The starting design is an antibody Fv that sits across the N-terminal loop of toxin YoeB from Candidatus Daviesbacteria. VL CDR-L3 runs along that loop, VL CDR-L1 reaches onto a neighboring helix, and VH CDR-H2 meets a second loop.

Target sequence: MNLDPLRPKTVKYLQNHNLTTKFEKQVELLLRDFRHPGLHNELLEPKEFGVRSFRINRSYRALFIYDQDMDTIRIVKITKHYQ

Starting design: VH: QVQLQQSGADLVRPGASVKLSCTASGFTSTKPVMHWVKQRPEQGLEWIGRIDLGKGNKKYAPKFQDKATLTADTSSNTAYLQLSSLTSEDTAVYYCGRNDDLDSWGQGTTLTVSS VL: DIVMTQSQKLMSTSVGDRVSITCKASQIAVKRVAWYQQKPGQSPKPLIYLRKQRYTGVPDRFTGSGSGTDFTLTINNVQSDDLADYFCLQYLHIPQTFGAGTKLELK

In silico complex, binder last:
């Protein structure tokens, strides 16, 4: 399983919020076990767009798309989780 | 132990095409993902692409998208690299490698493009 | 494309020394870094995968380390058989990319 390169904006966002280390840990889990319970991997509405999220920490999530045919992850953005 | 056997050295003319082969043996129950790598003394190692012998899906480096075509024969565990419209820049040693971490390498195939 | 930079192109050493070969990625590699040894006229030999895991048969004097974008291959107690070119690879991002290599030679 591969990861598309992160956009510069995403890299900067992770650095600015001190998320880089935890993000790397969670991506490693995702690459080894797509359904690992610690990810809280969820398919978002509208489900037909195929956008998923995984937990970085209790305040932040990563939105991503998984291309099953290419076996590749693309990070769309990092977002705060309010609730 | 997995072994990768590549086709022999080839001398070809500019504008021609060539098809290089790599056959995997001694591996376990899963079909390998086969990668191709180009090596030139001045340019180092360049990743060309990969083909999954199980699923048949392919990925290419953008630089090689219009130069290389990856195919496979899953019954013989053989991957092929076809190079088209050959120029002197295609003169190199070409390696196949198993899986994303390239945990086995073929012996290399020397391709010489000369008039 | 992710650039893997090996800043040392040539390193001179003596038998018994410790040497460290560095590789810097232009973006996070999430432990997906490997190291290879290549001698003239030979195929690359795999040494390290997943940043720090040795392949079977690789002596324990070869160690991999690093995090984020900074990775190191350390050779303890250098032997004459260790004189070769050494390359890093990142295999997380497409295209996969190699460092330009570091040649290890005797003083």
């Amino acid at each position: 399983m591969n990861l598309d390169p992160l956009r510069p904006k995403t890299v900067k966002y992770l650095q600015n919020h001190n998320l880089t280390t935890k993000f790397e840990k969670q991506v490693e889990l995702l690459l080894r076990d797509f359904r690992h319970p610690g990810l809280h991997n969820e398919l978002l509405e509208p489900k037909e767009f195929g956008v998923r999220s995984f937990r970085i920490n209790r305040s932040y999530r990563a939105l991503f798309i998984y291309d099953q045919d290419m076996d590749t992850i693309r990070i769309v953005k990092i977002t705060k989780h309010y609730q | 132990q997995v072994q990768l056997q590549q086709s022999g050295a080839d001398l070809v003319r500019p504008g021609a095409s060539v098809k290089l082969s790599c056959t995997a043996s001694g591996f376990t129950s899963t079909k390998p993902v086969m990668h191709w790598v180009k090596q030139r003394p001045e340019q180092g190692l360049e990743w060309i692409g990969r083909i999954d012998l199980g699923k048949g899906n392919k990925k290419y480096a953008p630089k090689f998208q219009d130069k290389a075509t990856l195919t496979a024969d899953t019954s013989s565990n053989t991957a092929y690299l076809q190079l088209s419209s050959l120029t002197s820049e295609d003169t190199a040693v070409y390696y196949c490698g198993r899986n994303d971490d390239l945990d086995s390498w073929g012996q290399g195939t020397t391709l010489t493009v000369s008039s | 494309d992710i650039v893997m930079t090996q800043s040392q192109k040539l390193m001179s050493t003596s038998v018994g020394d410790r040497v460290s070969i560095t590789c810097k990625a232009s973006q996070i590699a999430v432990k997906r870094v490997a190291w290879y040894q290549q001698k003239p006229g030979q195929s690359p030999k795999p040494l390290i995968y997943l940043r720090k895991q040795r392949y079977t048969g690789v002596p324990d004097r070869f160690t991999g380390s690093g995090s984020g974008t900074d990775f190191t291959l350390t050779i303890n107690n250098v032997q004459s058989d260790d004189l070769a070119d050494y390359f890093c690879l990142q295999y997380l991002h497409i295209p996969q990319t190699f460092g330009a290599g570091t040649k290890l030679e005797l003083k």

All structures and binding effects here are computed, and only experiments could confirm them. Binder residues carry VH or VL and are numbered sequentially along each chain, not by an antibody scheme. Each variant is compared with the baseline, the best design so far.

Is VL V30A harmful or helpful to the complex? It is predicted to be very harmful. The CDR-L1 valine lies against E24, V27 and E28 on the target helix, whereas alanine reaches only E24. VL L92 also loses target L31, although the VL Y91 backbone gains a hydrogen bond to target N2. In this setting, reduced coverage of the helix may be the cost.

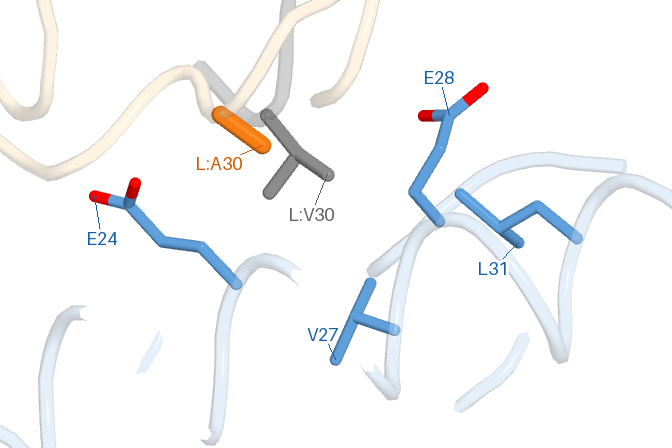
VL V30A beside target E24, V27, E28 and L31, with the old side chain gray, the new one orange and target residues blue. In every panel, a dashed line is a polar contact in that particular model; only those that persist from model to model count as bonds in the text.

Does VL I94T make the association less stable? Yes, much less stable in the model. The CDR-L3 isoleucine rests against target N2. Threonine keeps the branched shape but is smaller and more polar. The variant cannot be placed reliably on the target, so its contacts offer no explanation.

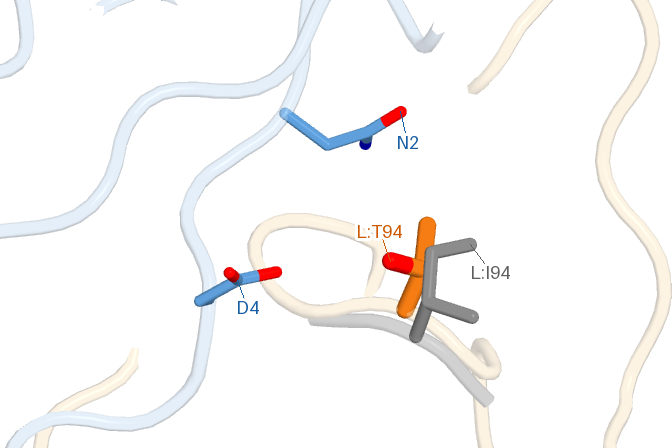
VL I94T with target N2 and D4.

Is it true that VH K59S leaves binding unaffected? No, predicted binding drops sharply. This CDR-H2 lysine hydrogen-bonds to target N2, T72 and the M70 backbone, and also lies against M70. Serine only grazes M70, probably being too short to bridge these residues. New hydrogen bonds from VL R32 to the target M1 backbone and from the VL Y91 backbone to target N2 do not compensate, and VL L92 loses target L31.

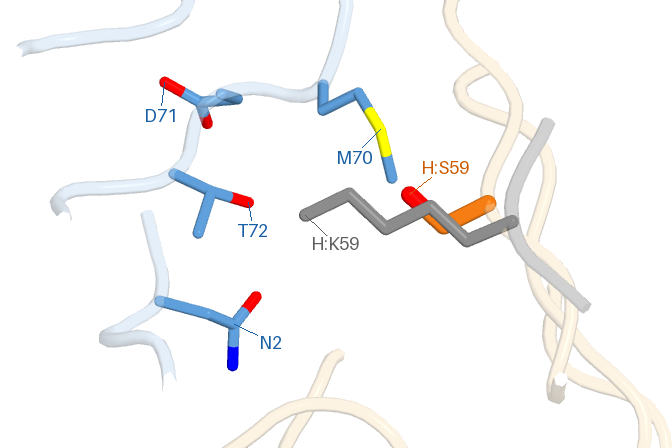
VH K59S with target N2, M70, D71 and T72.

Is VL I28P a mutation I'd regret ordering? Probably; computed binding gets far worse. The CDR-L1 isoleucine nestles against hydrophobic target L6 and F23. Proline has less reach and restricts the backbone, so it could spoil that fit or reshape the loop, but there is no dependable structure to tell which.

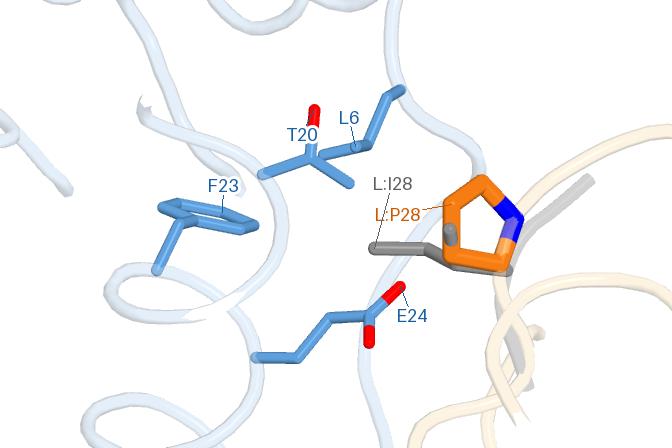
VL I28P with target L6, T20, F23 and E24.

Does VH R50Y help or harm the complex? It harms the modelled complex greatly. The CDR-H2 arginine only brushes target N2, and the tyrosine variant has no trustworthy placement. So faint a contact does not explain the loss, though a rigid, neutral ring may be a poor substitute for a flexible, positive side chain.

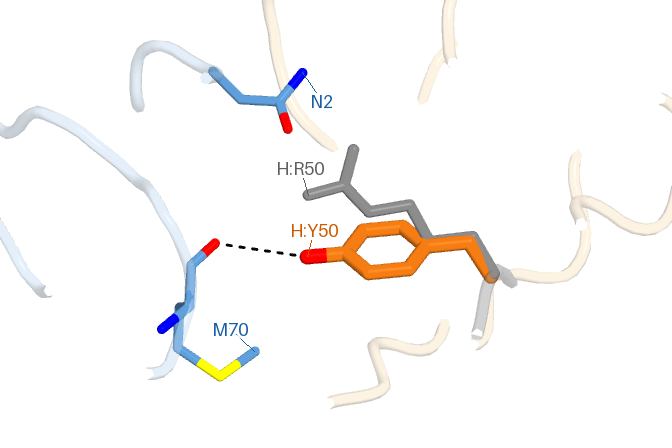
VH R50Y with target N2 and M70.

Do VH K59H, VL V30K and VL I94K together make the association less stable? Yes, predicted stability falls steeply. They replace the lysine that bonds to target N2, M70 and T72, and put long, charged side chains where nonpolar ones meet the target helix and N2. The resulting arrangement is uncertain, and no single mutation can be blamed.

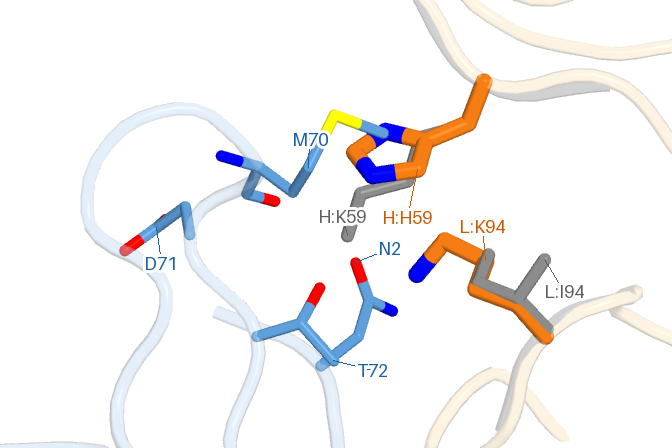
VH K59H and VL I94K, laid onto the baseline pose, with target N2, M70, D71 and T72.

Would VL I28M, VL Y91R and VL L92F together leave binding unaffected? No, binding is expected to drop a long way. In the baseline, VL I28 contacts target L6 and F23, and VL Y91 skims target N2. VL L92 bonds through its backbone to target N2 and L3 while touching L3 and L31. The new shapes may fit these hydrophobic patches poorly, but the model cannot position them with confidence.

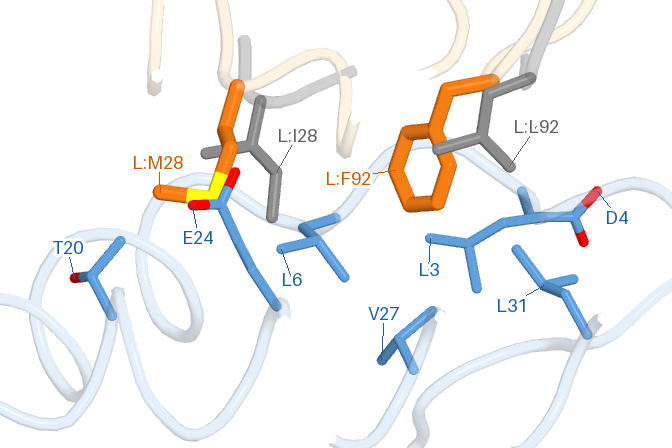
VL L92F and VL I28M, laid onto the baseline pose, with target L3, D4, L6, T20, E24, V27 and L31.

Would I regret ordering VH R50H? Probably; predicted binding gets worse. Arginine's faint touch on target N2 gives way to no lasting contact. Elsewhere, VH N57 loses its hydrogen bond to the target D69 backbone, and VL L92 loses target L31. Together with the tyrosine result, this suggests that arginine's length or charge helps seat the binder.

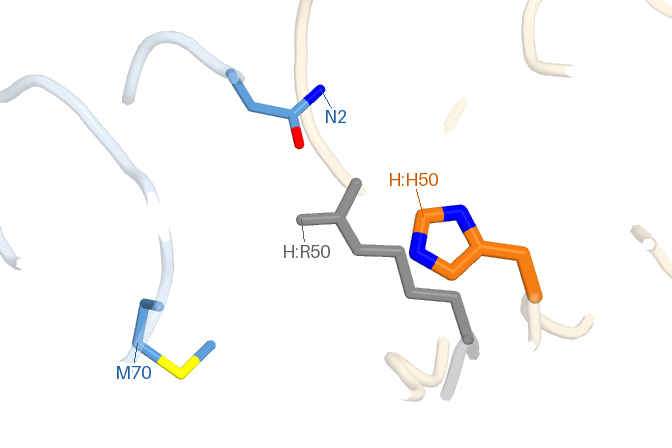
VH R50H with target N2 and M70.

Is the combination of VH R50E, VL Q27E and VL V30H harmful or helpful? Very harmful, by prediction. It reverses a charge near target N2, makes acidic a glutamine that touches target P5 and L6 and bonds to the L6 backbone, and sets a ring against the helix. Added negative charge may suit this site badly, given target D4, E24, E28, D69 and D71, but no reliable geometry emerges to check that.

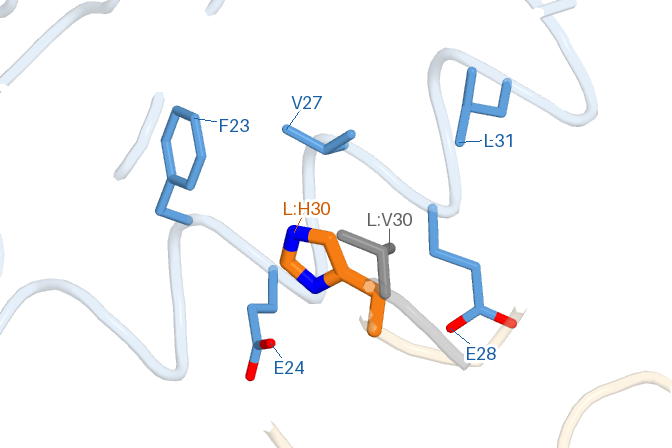
VL V30H, laid onto the baseline pose, with target F23, E24, V27, E28 and L31.

Do VH N57Y, VL A29H and VL H93N together destabilize the association? Yes, it is computed to be far less stable. In the baseline, VH N57 bonds to the target D69 backbone and VL A29 has no consistent contact. VL H93 bonds to the target L3 backbone and lies against L3 and P5. Losing that ring could matter, but the new contacts are unresolved and the effects cannot be separated.

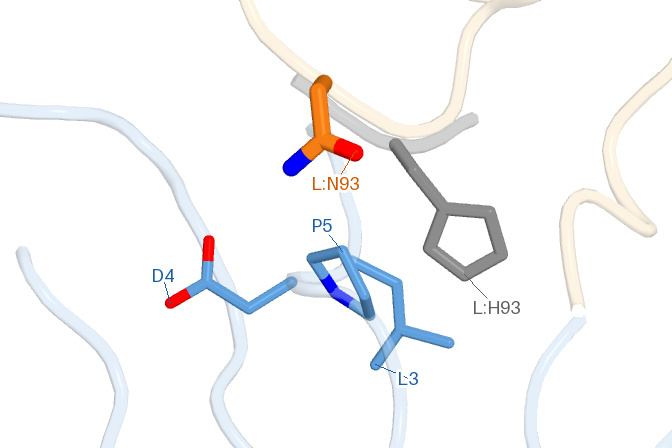
VL H93N with target L3, D4 and P5.

Is it true that VL L92F alone leaves binding unaffected? No, modelled binding drops heavily. Leucine fits against target L3 and L31 while its backbone bonds to target N2 and L3. Phenylalanine is also hydrophobic, so its larger, flatter shape is the likely problem, perhaps disturbing those bonds. Without a credible placement, this remains an inference.

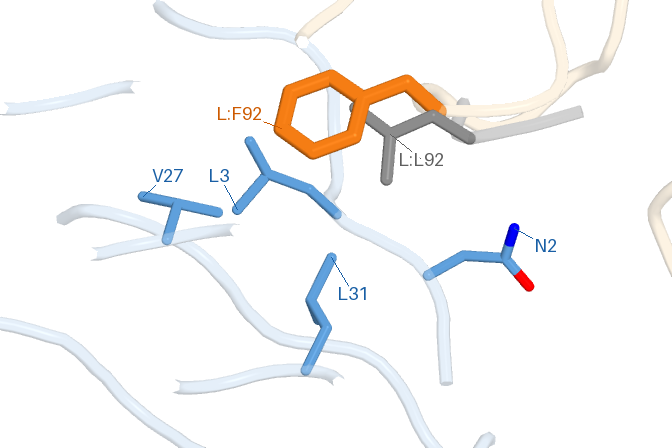
VL L92F with target N2, L3, V27 and L31.

Is VL H93Y something I'd regret ordering? No, it improves predicted binding. Histidine touches target L3 and P5 and hydrogen-bonds to the L3 backbone. Tyrosine gives up that bond but lies along target L3, D4 and P5, suggesting that broader aromatic coverage of the loop is worth more. The mutation is carried forward as the new baseline.

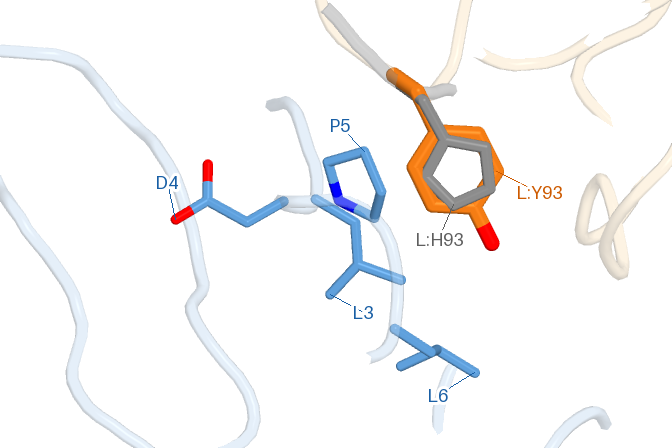
VL H93Y with target L3, D4, P5 and L6.

Are VL Q27I, VL V30N and VL K31N together harmful or helpful? They are predicted to be severely harmful. In this baseline, VL Q27 bonds to the target L6 backbone, VL V30 covers the helix and bonds through its backbone to target E24, and VL K31 forms a salt bridge with target E28. Isoleucine has no polar side-chain group and asparagine no positive charge, so CDR-L1 may lose its grip, though where it ends up is unclear.

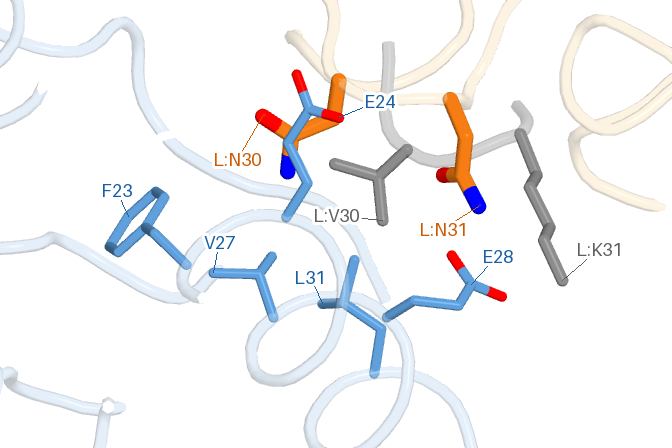
VL V30N and VL K31N with target F23, E24, V27, E28 and L31.

Does VH K59S make the association less stable with VL Y93 in place? Yes, modelled stability falls. Serine keeps contact with target M70 but loses lysine's hydrogen bonds. VH R50 now bonds to target N2 and the M70 and D71 backbones, which may explain why the penalty is milder than before. However, VH N57 loses its bond to target D69, VL V30 its bond to target E24, and VL K31 its close packing with target E28.

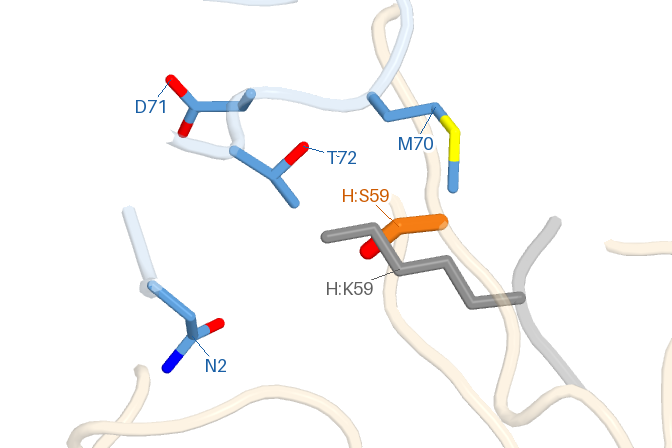
VH K59S with target N2, M70, D71 and T72.

Would VH N57V, VL K31G and VL R32Q together leave binding unaffected? No, predicted binding drops. Valine loses the hydrogen bond to the target D69 backbone. Glycine loses the salt bridge with target E28 and merely brushes E24. Glutamine hardly reaches target L31, which arginine rests against, and VL L92 loses that residue too. Removing positive charge beside an acidic helix plausibly contributes, although this variant does not isolate it.

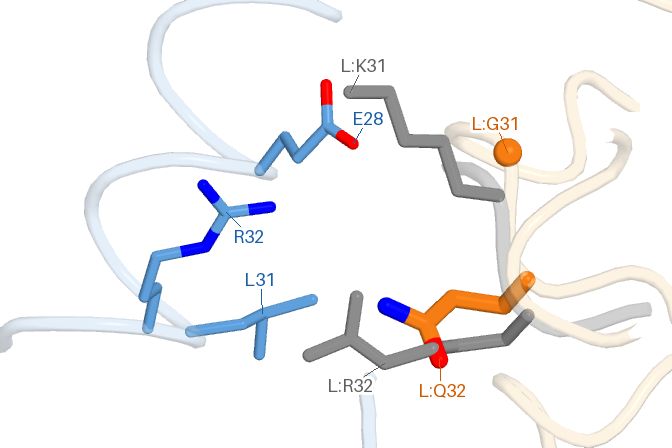
VL R32Q and VL K31G with target E28, L31 and R32.

Would I regret ordering VL A29L, VL V30A and VL I94T together? No, computed binding improves, and this variant becomes the baseline. VL L29 has no steady contact where alanine grazed target E24, and VL A30 retains only E24 on the helix. VL T94 still touches target N2 and adds a backbone-to-backbone hydrogen bond with target L3. VH R50 gains bonds to target N2 and the M70 and D71 backbones, while VH K59 loses its bonds to N2 and M70, and VH N57 its bond to D69.

VL V30A and VL I94T each do great predicted harm alone in the starting design. Combined, and alongside VL L29 and VL Y93, they may let the binder settle differently, but no one mutation can take the credit.

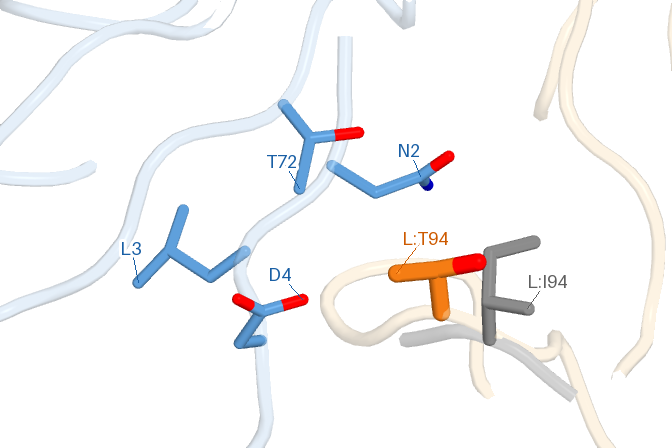
VL I94T with target N2, L3, D4 and T72.

The best design overall carries VL A29L, VL V30A, VL H93Y and VL I94T. It is predicted to bind far better than the start, and its interface is modelled with confidence.

Final design: VH: QVQLQQSGADLVRPGASVKLSCTASGFTSTKPVMHWVKQRPEQGLEWIGRIDLGKGNKKYAPKFQDKATLTADTSSNTAYLQLSSLTSEDTAVYYCGRNDDLDSWGQGTTLTVSS VL: DIVMTQSQKLMSTSVGDRVSITCKASQILAKRVAWYQQKPGQSPKPLIYLRKQRYTGVPDRFTGSGSGTDFTLTINNVQSDDLADYFCLQYLYTPQTFGAGTKLELK

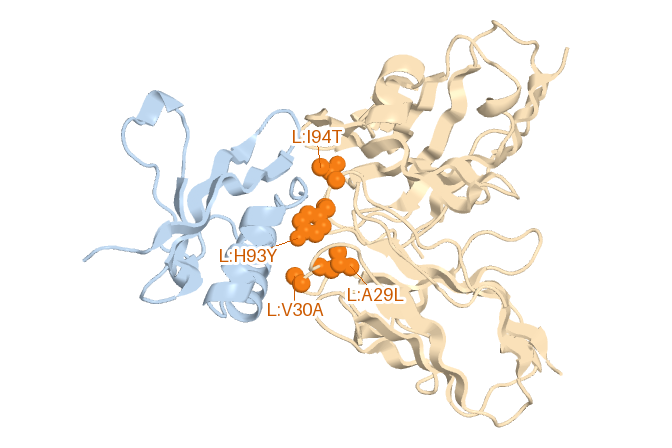
The whole final complex, with the target pale blue, the binder pale orange and the side chains that differ from the start as orange spheres.

The predictions favor a binder that follows the target's N-terminal loop closely. VL L92 and VL T94 pair their backbones with target L3, while VH R50, VL Q96 and the VL Y91 backbone hydrogen-bond to target N2, and VH D100 bonds to the target M1 backbone. Leucine is preferred to phenylalanine at VL 92. Tyrosine at VL 93, which finally spans target L3 through L6, is the only gain traced to a single mutation.

Around that core, the models favor hydrogen-bonding VL Q27 and hydrophobic VL I28 beside target L6, and positive VL K31 and VL R32 facing target E28, although only VL 28 among these is tested alone. Near target M70, they favor long, basic side chains at VH 50 and VH 59.

The changes they disfavor include proline at VL 28, tyrosine or histidine at VH 50, serine at VH 59, and combinations that add negative charge or strip positive charge from the interface. Smaller side chains at VL 30 and VL 94 are favored only in the final combination, so those positions are best judged together with their neighbors.